An arginine projects from a helix of the PDZ domain of human signal-induced proliferation-associated 1-like protein 3, flanked by aliphatic and acidic side chains. The site extends from this helix across neighboring strands to their adjoining loops. The binder is an antibody Fv, and all its structures and outcomes come from computational assessment of modelled complexes, not from measurement.

Target sequence: DMTLRRNGLGQLGFHVKYDGTVAEVEDYGFAWQAGLRQGSRLVEICKVAVVTLTHDQMIDLLRTSVTVKVVIIPPFE

Starting Fv: VH: QVQLQQSAAELARPGASVKMSCKASGYLFTMVAMHWVKQRPGQGLEWIGYIDPYTGKIEYNQNFKDKTTLTADKSSSTAYMQLNSLTSEDSAVYYCARTYFGGAFKYWGQGTLVTVSA VL: DIVLTQSPASLAVSLGQRATISCRASESINPKTGNFLNWFQQTPGQPPKLLIYGTSKLASGVPARFSGSGSGTDFSLNIHPMEEDDTAMYFCQQMDPNRSTFGGGTKLEIK

In silico complex, binder last:
Amino acid sequence: DMTLRRNGLGQLGFHVKYDGTVAEVEDYGFAWQAGLRQGSRLVEICKVAVVTLTHDQMIDLLRTSVTVKVVIIPPFE
Amino acid sequence: QVQLQQSAAELARPGASVKMSCKASGYLFTMVAMHWVKQRPGQGLEWIGYIDPYTGKIEYNQNFKDKTTLTADKSSSTAYMQLNSLTSEDSAVYYCARTYFGGAFKYWGQGTLVTVSA
Amino acid sequence: DIVLTQSPASLAVSLGQRATISCRASESINPKTGNFLNWFQQTPGQPPKLLIYGTSKLASGVPARFSGSGSGTDFSLNIHPMEEDDTAMYFCQQMDPNRSTFGGGTKLEIK
């Protein structure tokens, strides 16, 4: 469980694939500092289970929420 | 992995228009704006503008405002750039590019060569 | 828009020596708002390759002989030691906030 913040350019400091897998994390950005790592899997976004979201709904949450709360499964390595 | 695949080279006459594409894969297309960059042979890089596929917001470098039209199709994860009223000054390679973080363009398409000749 | 002025336009450096390329911005690049100065390498026929982002952070796979530094309006890319594979064009780039500009480029060659 972690709260992700946006930098001055509105960026959360990570990018995900359509399946919720974290593809990229900015080294030492807000997401990285909160513990997010490449290969993590998002299971909840803003208290909504990712498996219940369409791709458009996931994007809407990630683009429009001021503060993004996520629940993740860390990468196996 | 992030990939940007651009359409094939274009040969056009002065005064014509061309429209090129940049198909994105490996990330959520509407999460990140798509930028376009011009490079004439042996010359530097010129930023053309961007389109945000989520909001539809577009900004142009002033030098390209009357030359270019940027569009995006969410359903195909494809950004497009149209060049109008072509002249020899428009002969160049045109890249699409996506930022990594903080505005650094880490991901580039392979480029689309436009050749304008009479 | 922030104008980036690179110097020199062309530079020849002996193998094993230090190459230094400067980039000056017309306005301060403010890291507190997430704005940084980035550096690219480009060989003919290829798209640019990211070398340095965030002023001084090496991109993945970039050798440690590349380094970036600077603040405010004055930034530098250093290559030490110079190697044959480093013959290329080099560009600085910035984004503020969603508008980008590039430096005019520096051609680097082996002397």
């Amino acid at each position: 469980d972690m709260t992700l913040r946006r930098n001055g350019l509105g960026q959360l400091g990570f990018h995900v694939k359509y399946d919720g897998t974290v593809a990229e994390v900015e080294d030492y950005g807000f997401a990285w500092q909160a513990g997010l790592r490449q290969g993590s899997r998002l299971v909840e976004i803003c208290k909504v289970a990712v498996v219940t979201l369409t791709h458009d709904q996931m994007i809407d949450l990630l683009r429009t929420s001021v503060t993004v709360k996520v629940v993740i499964i860390p990468p196996f390595e | 992995q992030v990939q940007l695949q651009q359409s094939a080279a274009e040969l056009a006459r002065p005064g014509a228009s061309v429209k090129m594409s940049c198909k994105a894969s490996g990330y959520l297309f509407t999460m990140v704006a798509m930028h376009w960059v011009k490079q004439r042979p042996g010359q530097g890089l010129e930023w053309i503008g961007y389109i945000d596929p989520y909001t539809g917001k577009i900004e142009y470098n002033q030098n390209f405002k009357d030359k270019t039209t940027l569009t995006a199709d969410k359903s195909s994860s494809t950004a497009y750039m149209q060049l109008n009223s072509l002249t020899s000054e428009d002969s160049a390679v045109y890249y699409c590019a996506r930022t990594y973080f903080g505005g650094a363009f880490k991901y580039w398409g392979q480029g689309t060569l436009v050749t304008v000749s009479a | 828009d922030i104008v980036l002025t690179q110097s020199p336009a062309s530079l020849a450096v002996s193998l094993g020596q230090r190459a230094t390329i400067s980039c000056r911005a017309s306005e301060s690049i403010n890291p507190k708002t997430g704005n940084f100065l980035n550096w690219f390498q480009q060989t003919p026929g290829q798209p640019p390759k990211l070398l340095i982002y965030g002023t001084s952070k090496l991109a993945s796979g970039v050798p440690a002989r590349f380094s970036g530094s600077g603040s405010g309006t004055d930034f530098s890319l250093n290559i030490h030691p110079m190697e044959e594979d480093d013959t290329a064009m080099y560009f600085c780039q910035q984004m503020d906030p969603n508008r980008s500009t590039f430096g005019g480029g520096t051609k680097l060659e082996i002397k």

Numbering is sequential along each chain. HC and LC mark the binder's heavy and light chains, and unmarked residues belong to the target.

In the first trial, HC Phe101Met ranks lower than the starting design. The original CDR-H3 ring lies against Gly13, Phe14, His15, Glu24, Val25 and Glu26, whereas the variant cannot be placed reliably. A flexible methionine probably cannot reproduce that broad, flat contact.

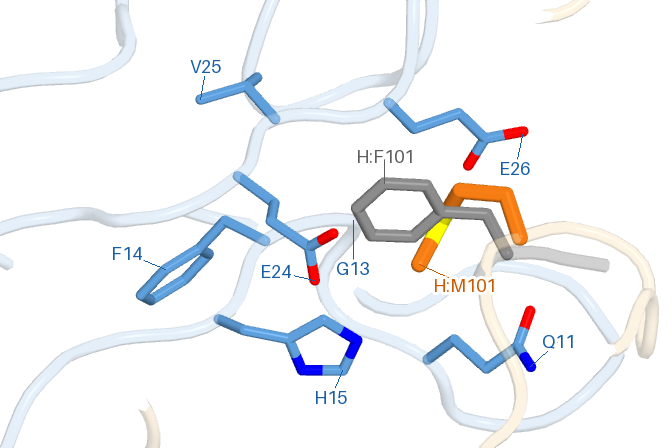
HC Phe101Met near target Phe14, His15 and Glu24, with the old side chain gray, the new one orange and target residues blue. Only one of the repeated predictions is pictured each time, with dashes for its possible hydrogen bonds; a bond that most other predictions lack is treated as absent in the text.

HC Phe29Ala/Tyr107His is disfavored by the calculation. Originally, HC Phe29 in CDR-H1 hydrogen-bonds through its backbone to Tyr18, and HC Tyr107 in CDR-H3 both packs against and hydrogen-bonds to Glu24. The variant's binding geometry is uncertain, and either mutation could be responsible.

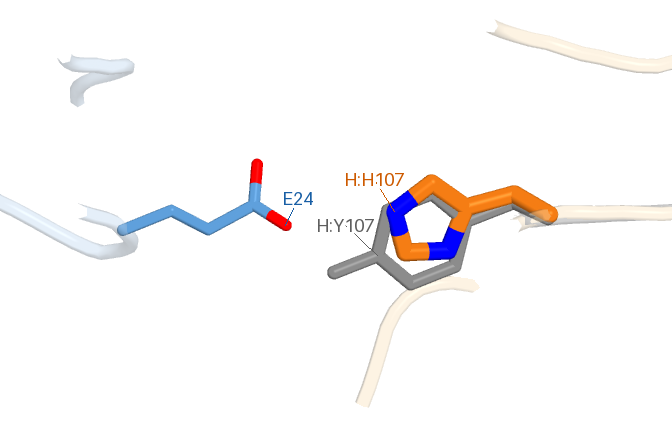
HC Tyr107His beside target Glu24, overlaid on the earlier design's pose.

HC Met31Glu/Gly102Thr is inferior by the score and gives no dependable model of the complex. HC Met31 normally rests on Ile59, Leu62 and Arg63, and the HC Gly102 backbone bonds to Gln11. A charge on this largely aliphatic patch may be costly, as may a branched residue in the loop.

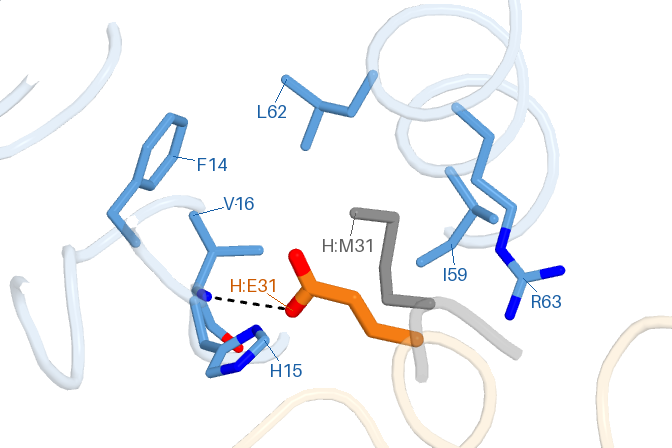
HC Met31Glu with target Ile59, Leu62 and Arg63.

HC Gly103Arg ranks higher and becomes the running best. The CDR-H3 glycine only grazes Gln11, while arginine forms a salt bridge with Glu26. HC Tyr100 gains a hydrogen bond to the Asp27 backbone, HC Phe101 gains a backbone bond to Gln11, and HC Val32 replaces HC Arg98 against His15. The benefit may therefore come from a resettled loop rather than from the charge.

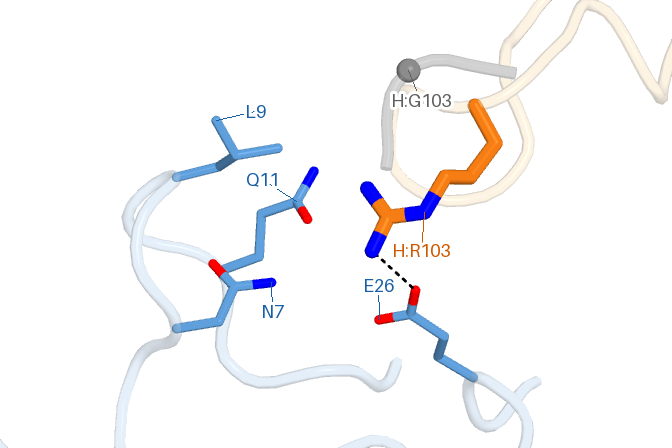
HC Gly103Arg near target Gln11 and Glu26.

HC Leu28Asn/Asp52Gly is predicted to bind much more weakly, and its pose is unresolved. In the running best, HC Leu28 in CDR-H1 makes a backbone-to-backbone bond with Val16 and packs against Val16, Lys17, Tyr18 and Ile59. HC Asp52 in CDR-H2 pairs with Arg63. The mutations remove a hydrophobic side chain and a complementary charge together, so their costs cannot be separated.

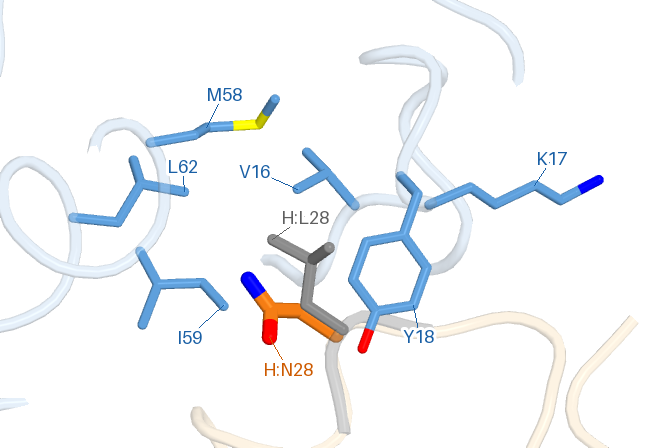
HC Leu28Asn, superimposed on the earlier design's pose, with target Val16, Tyr18 and Ile59.

HC Met31Glu/Arg98Leu ranks lower. The glutamate keeps Ile59 but exchanges Leu62 and Arg63 for His15 and Val16, hydrogen-bonding to the Val16 backbone. In CDR-H3, leucine loses the arginine's salt bridge to Glu24 and finds no lasting partner. Both variants containing HC Glu31 thus fall behind, although neither isolates it.

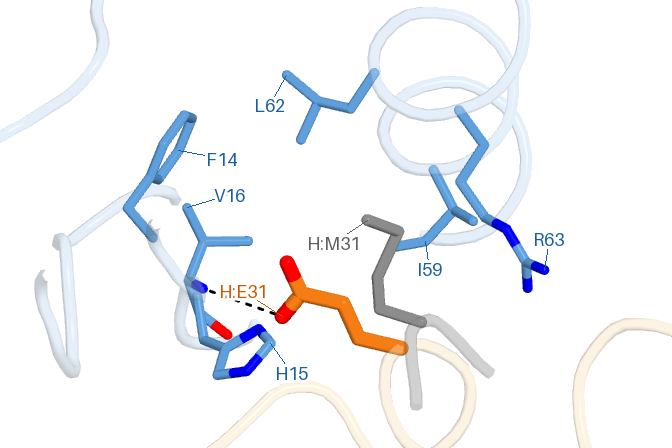
HC Met31Glu among target His15, Val16, Ile59 and Leu62.

HC Arg103Ser ranks about level with the running best, which keeps its arginine. Serine gives up the Glu26 salt bridge and makes no persistent contact. That bridge appears dispensable, suggesting that the earlier gain owes more to replacing glycine, perhaps by restraining the loop.

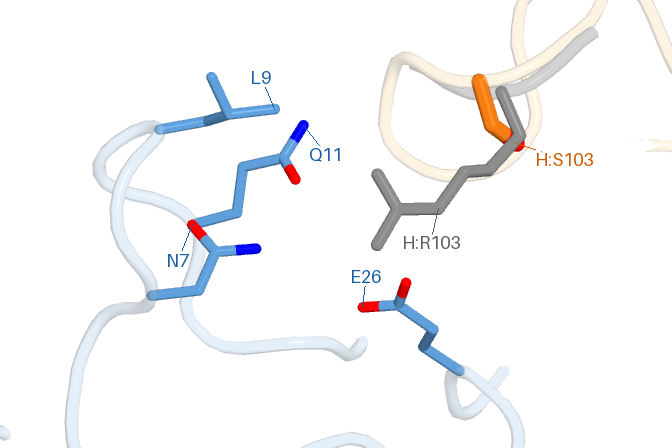
HC Arg103Ser near target Gln11 and Glu26.

HC Thr30Arg/Arg103Tyr is strongly favored by the calculation, and both mutations are carried forward. In CDR-H1, the arginine preserves threonine's packing on Ile59 and backbone bond to Arg63, and adds a salt bridge to Asp56. HC Lys74 also pairs with Asp56, while HC Lys106 loses a bridge to Glu24. The tyrosine trades the Glu26 salt bridge for packing and a hydrogen bond. Charge complementarity at Asp56 is a plausible contributor, but it is not tested alone.

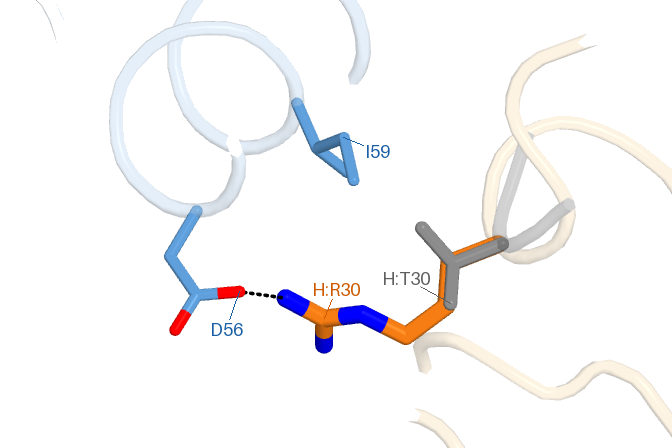
HC Thr30Arg with target Asp56 and Ile59.

HC Leu28Ile/LC Gly34Tyr is superior by the score and becomes the running best. Isoleucine keeps leucine's packing on Val16, Lys17, Tyr18 and Ile59, though not the backbone bond to Val16. In CDR-L1, where glycine scarcely reaches Leu9, tyrosine covers Gly8 and Leu9 and hydrogen-bonds to the Gly8 backbone. HC Tyr100 gains a bond to the Val25 backbone, and the HC Lys74 bridge disappears. The added loop contact could explain the gain, though either mutation may contribute.

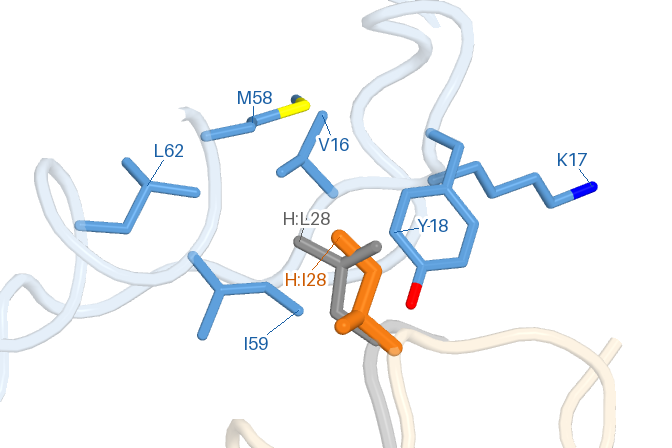
HC Leu28Ile against target Val16, Lys17, Tyr18 and Ile59.

HC Asp52Trp/Tyr100Asn ranks far lower, with no credible placement on the target. Tryptophan puts neutral bulk where aspartate pairs with Arg63. Asparagine is probably too short to replace the tyrosine, which packs on Glu24 and bonds to the backbones of Val25 and Asp27.

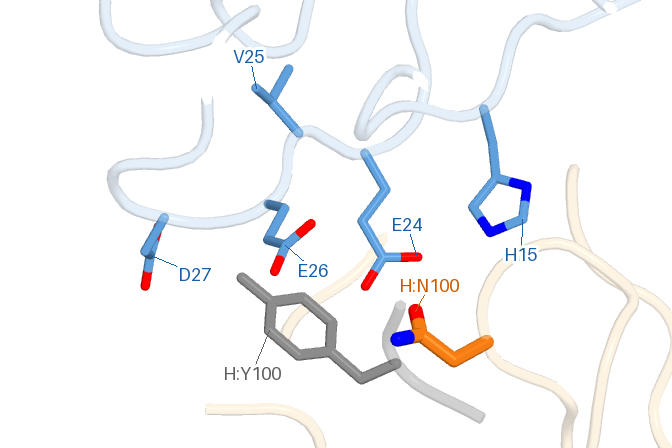
HC Tyr100Asn near target Glu24, Val25 and Asp27.

HC Tyr103His is roughly equivalent by the score, so tyrosine stays. Histidine retains a hydrogen bond to Glu26 but not the packing, and HC Tyr100 loses its bond to Val25. As with serine, the position appears tolerant of different polar side chains.

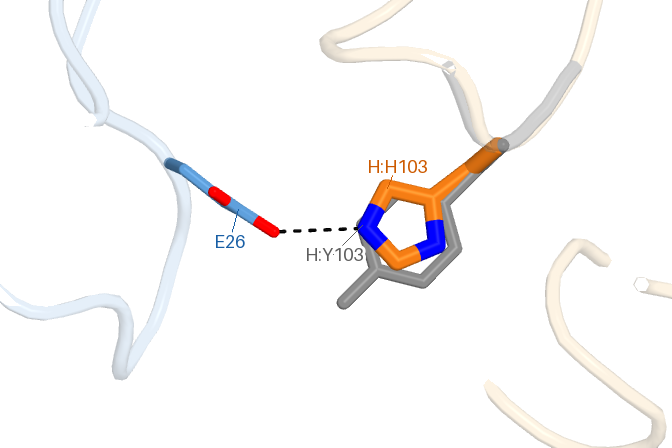
HC Tyr103His beside target Glu26.

HC Ile28Asp/Tyr100Asn is strongly disfavored by the calculation. Aspartate stays against Val16 and Ile59, makes a backbone bond with Val16 and hydrogen-bonds to His55, but leaves Lys17 and Tyr18. Asparagine holds none of the tyrosine's contacts, and HC Phe101 loses its bond to Gln11. The new polar interactions apparently cannot compensate for the combined losses.

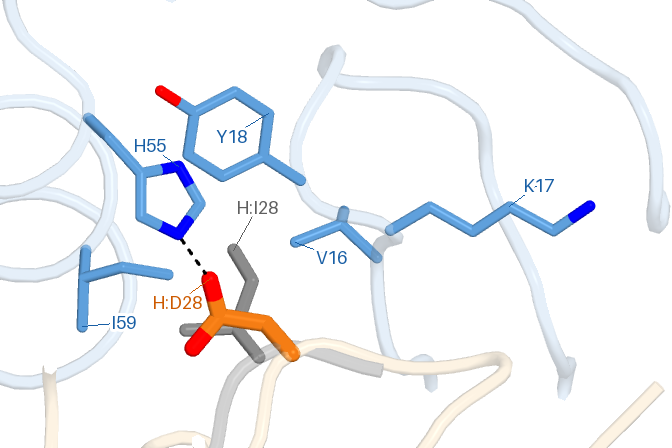
HC Ile28Asp with target Val16, Tyr18, His55 and Ile59.

HC Tyr54Arg is predicted to bind far more weakly. The CDR-H2 tyrosine lies across Ile59, Arg63 and Thr64 and hydrogen-bonds to Asp60. Arginine keeps only the Arg63 contact, bringing like charges together. The HC Asp52 salt bridge and HC Arg30 backbone bond to Arg63 also vanish, as does HC Met31 packing on Leu62. Repulsion and the missing ring probably unsettle the whole helical contact.

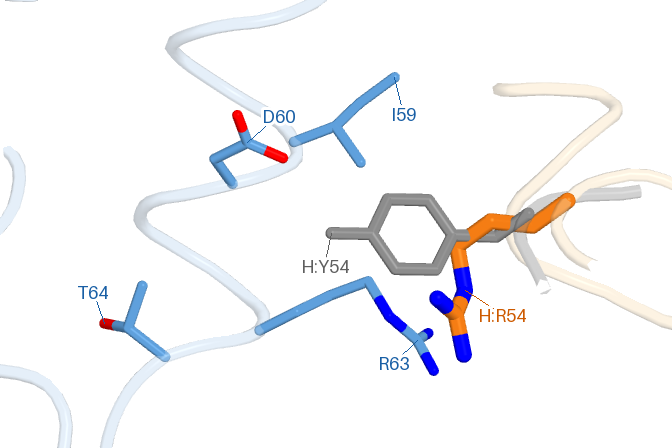
HC Tyr54Arg with target Ile59, Asp60, Arg63 and Thr64.

HC Phe101Asn/Tyr107Arg is markedly inferior by the score. Of the surface beneath phenylalanine, asparagine touches only Glu26. Arginine replaces tyrosine's packing and hydrogen bond at Glu24 with a salt bridge, while HC Tyr100 and HC Tyr103 lose their bonds to Asp27 and Glu26, respectively. Given the methionine result, loss of the phenyl ring is a likely cause, though not necessarily the only one.

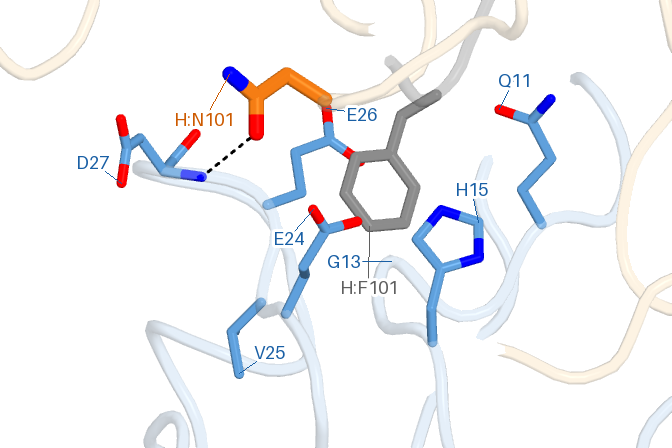
HC Phe101Asn near target Gly13, His15, Glu24 and Glu26.

HC Ile28Val/Tyr54Arg ranks much lower. The shorter valine retains Val16, Lys17 and Tyr18 and makes the Val16 backbone bond, but no longer reaches Ile59. Arginine again sits against Arg63 and disrupts the same helical contacts. Because HC Tyr54Arg alone causes a large drop, this trial says little about valine.

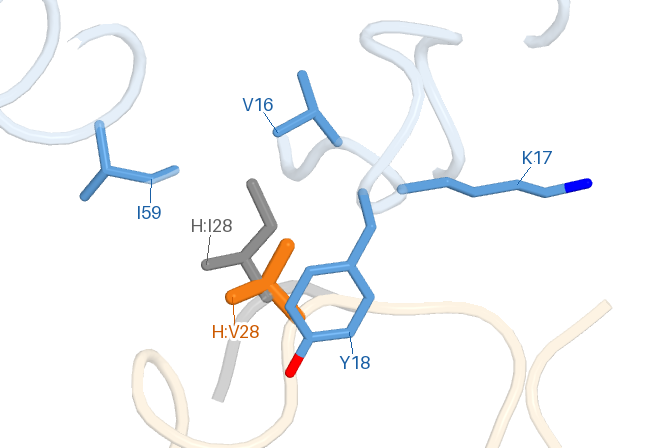
HC Ile28Val with target Val16, Lys17, Tyr18 and Ile59.

The best design overall carries HC Leu28Ile/Thr30Arg/Gly103Tyr and LC Gly34Tyr. It ranks far higher than the start, and its interface is predicted with confidence.

Final Fv: VH: QVQLQQSAAELARPGASVKMSCKASGYIFRMVAMHWVKQRPGQGLEWIGYIDPYTGKIEYNQNFKDKTTLTADKSSSTAYMQLNSLTSEDSAVYYCARTYFGYAFKYWGQGTLVTVSA VL: DIVLTQSPASLAVSLGQRATISCRASESINPKTYNFLNWFQQTPGQPPKLLIYGTSKLASGVPARFSGSGSGTDFSLNIHPMEEDDTAMYFCQQMDPNRSTFGGGTKLEIK

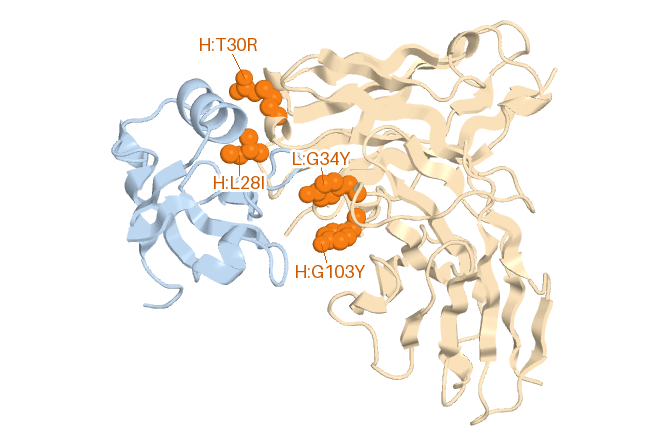
The final complex, with the target pale blue, the binder pale orange and side chains that differ from the start as orange spheres.

The predictions favor aromatic rings on both sides of the site: HC Tyr54 on the helix around Arg63, and HC Phe101 on the surface spanning Gly13 to His15 and Glu24 to Glu26. These preferences are supported by single mutations. Evidence from paired mutations points to aliphatic HC Ile28 or Leu28 and HC Met31 near Ile59, and to tyrosines at HC 100, HC 107 and LC 34 that combine packing with hydrogen bonds. The favored designs also match charges, with HC Asp52 opposite Arg63, HC Arg30 opposite Asp56 and HC Arg98 opposite Glu24. HC 103 accepts varied polar residues, with glycine the least favored option.

The calculations argue against a positive charge at HC 54 beside Arg63 and against removing the ring at HC 101. With less certainty, they disfavor short polar residues at HC 28 and HC 100, glutamate at HC 31, and loss of the aspartate at HC 52.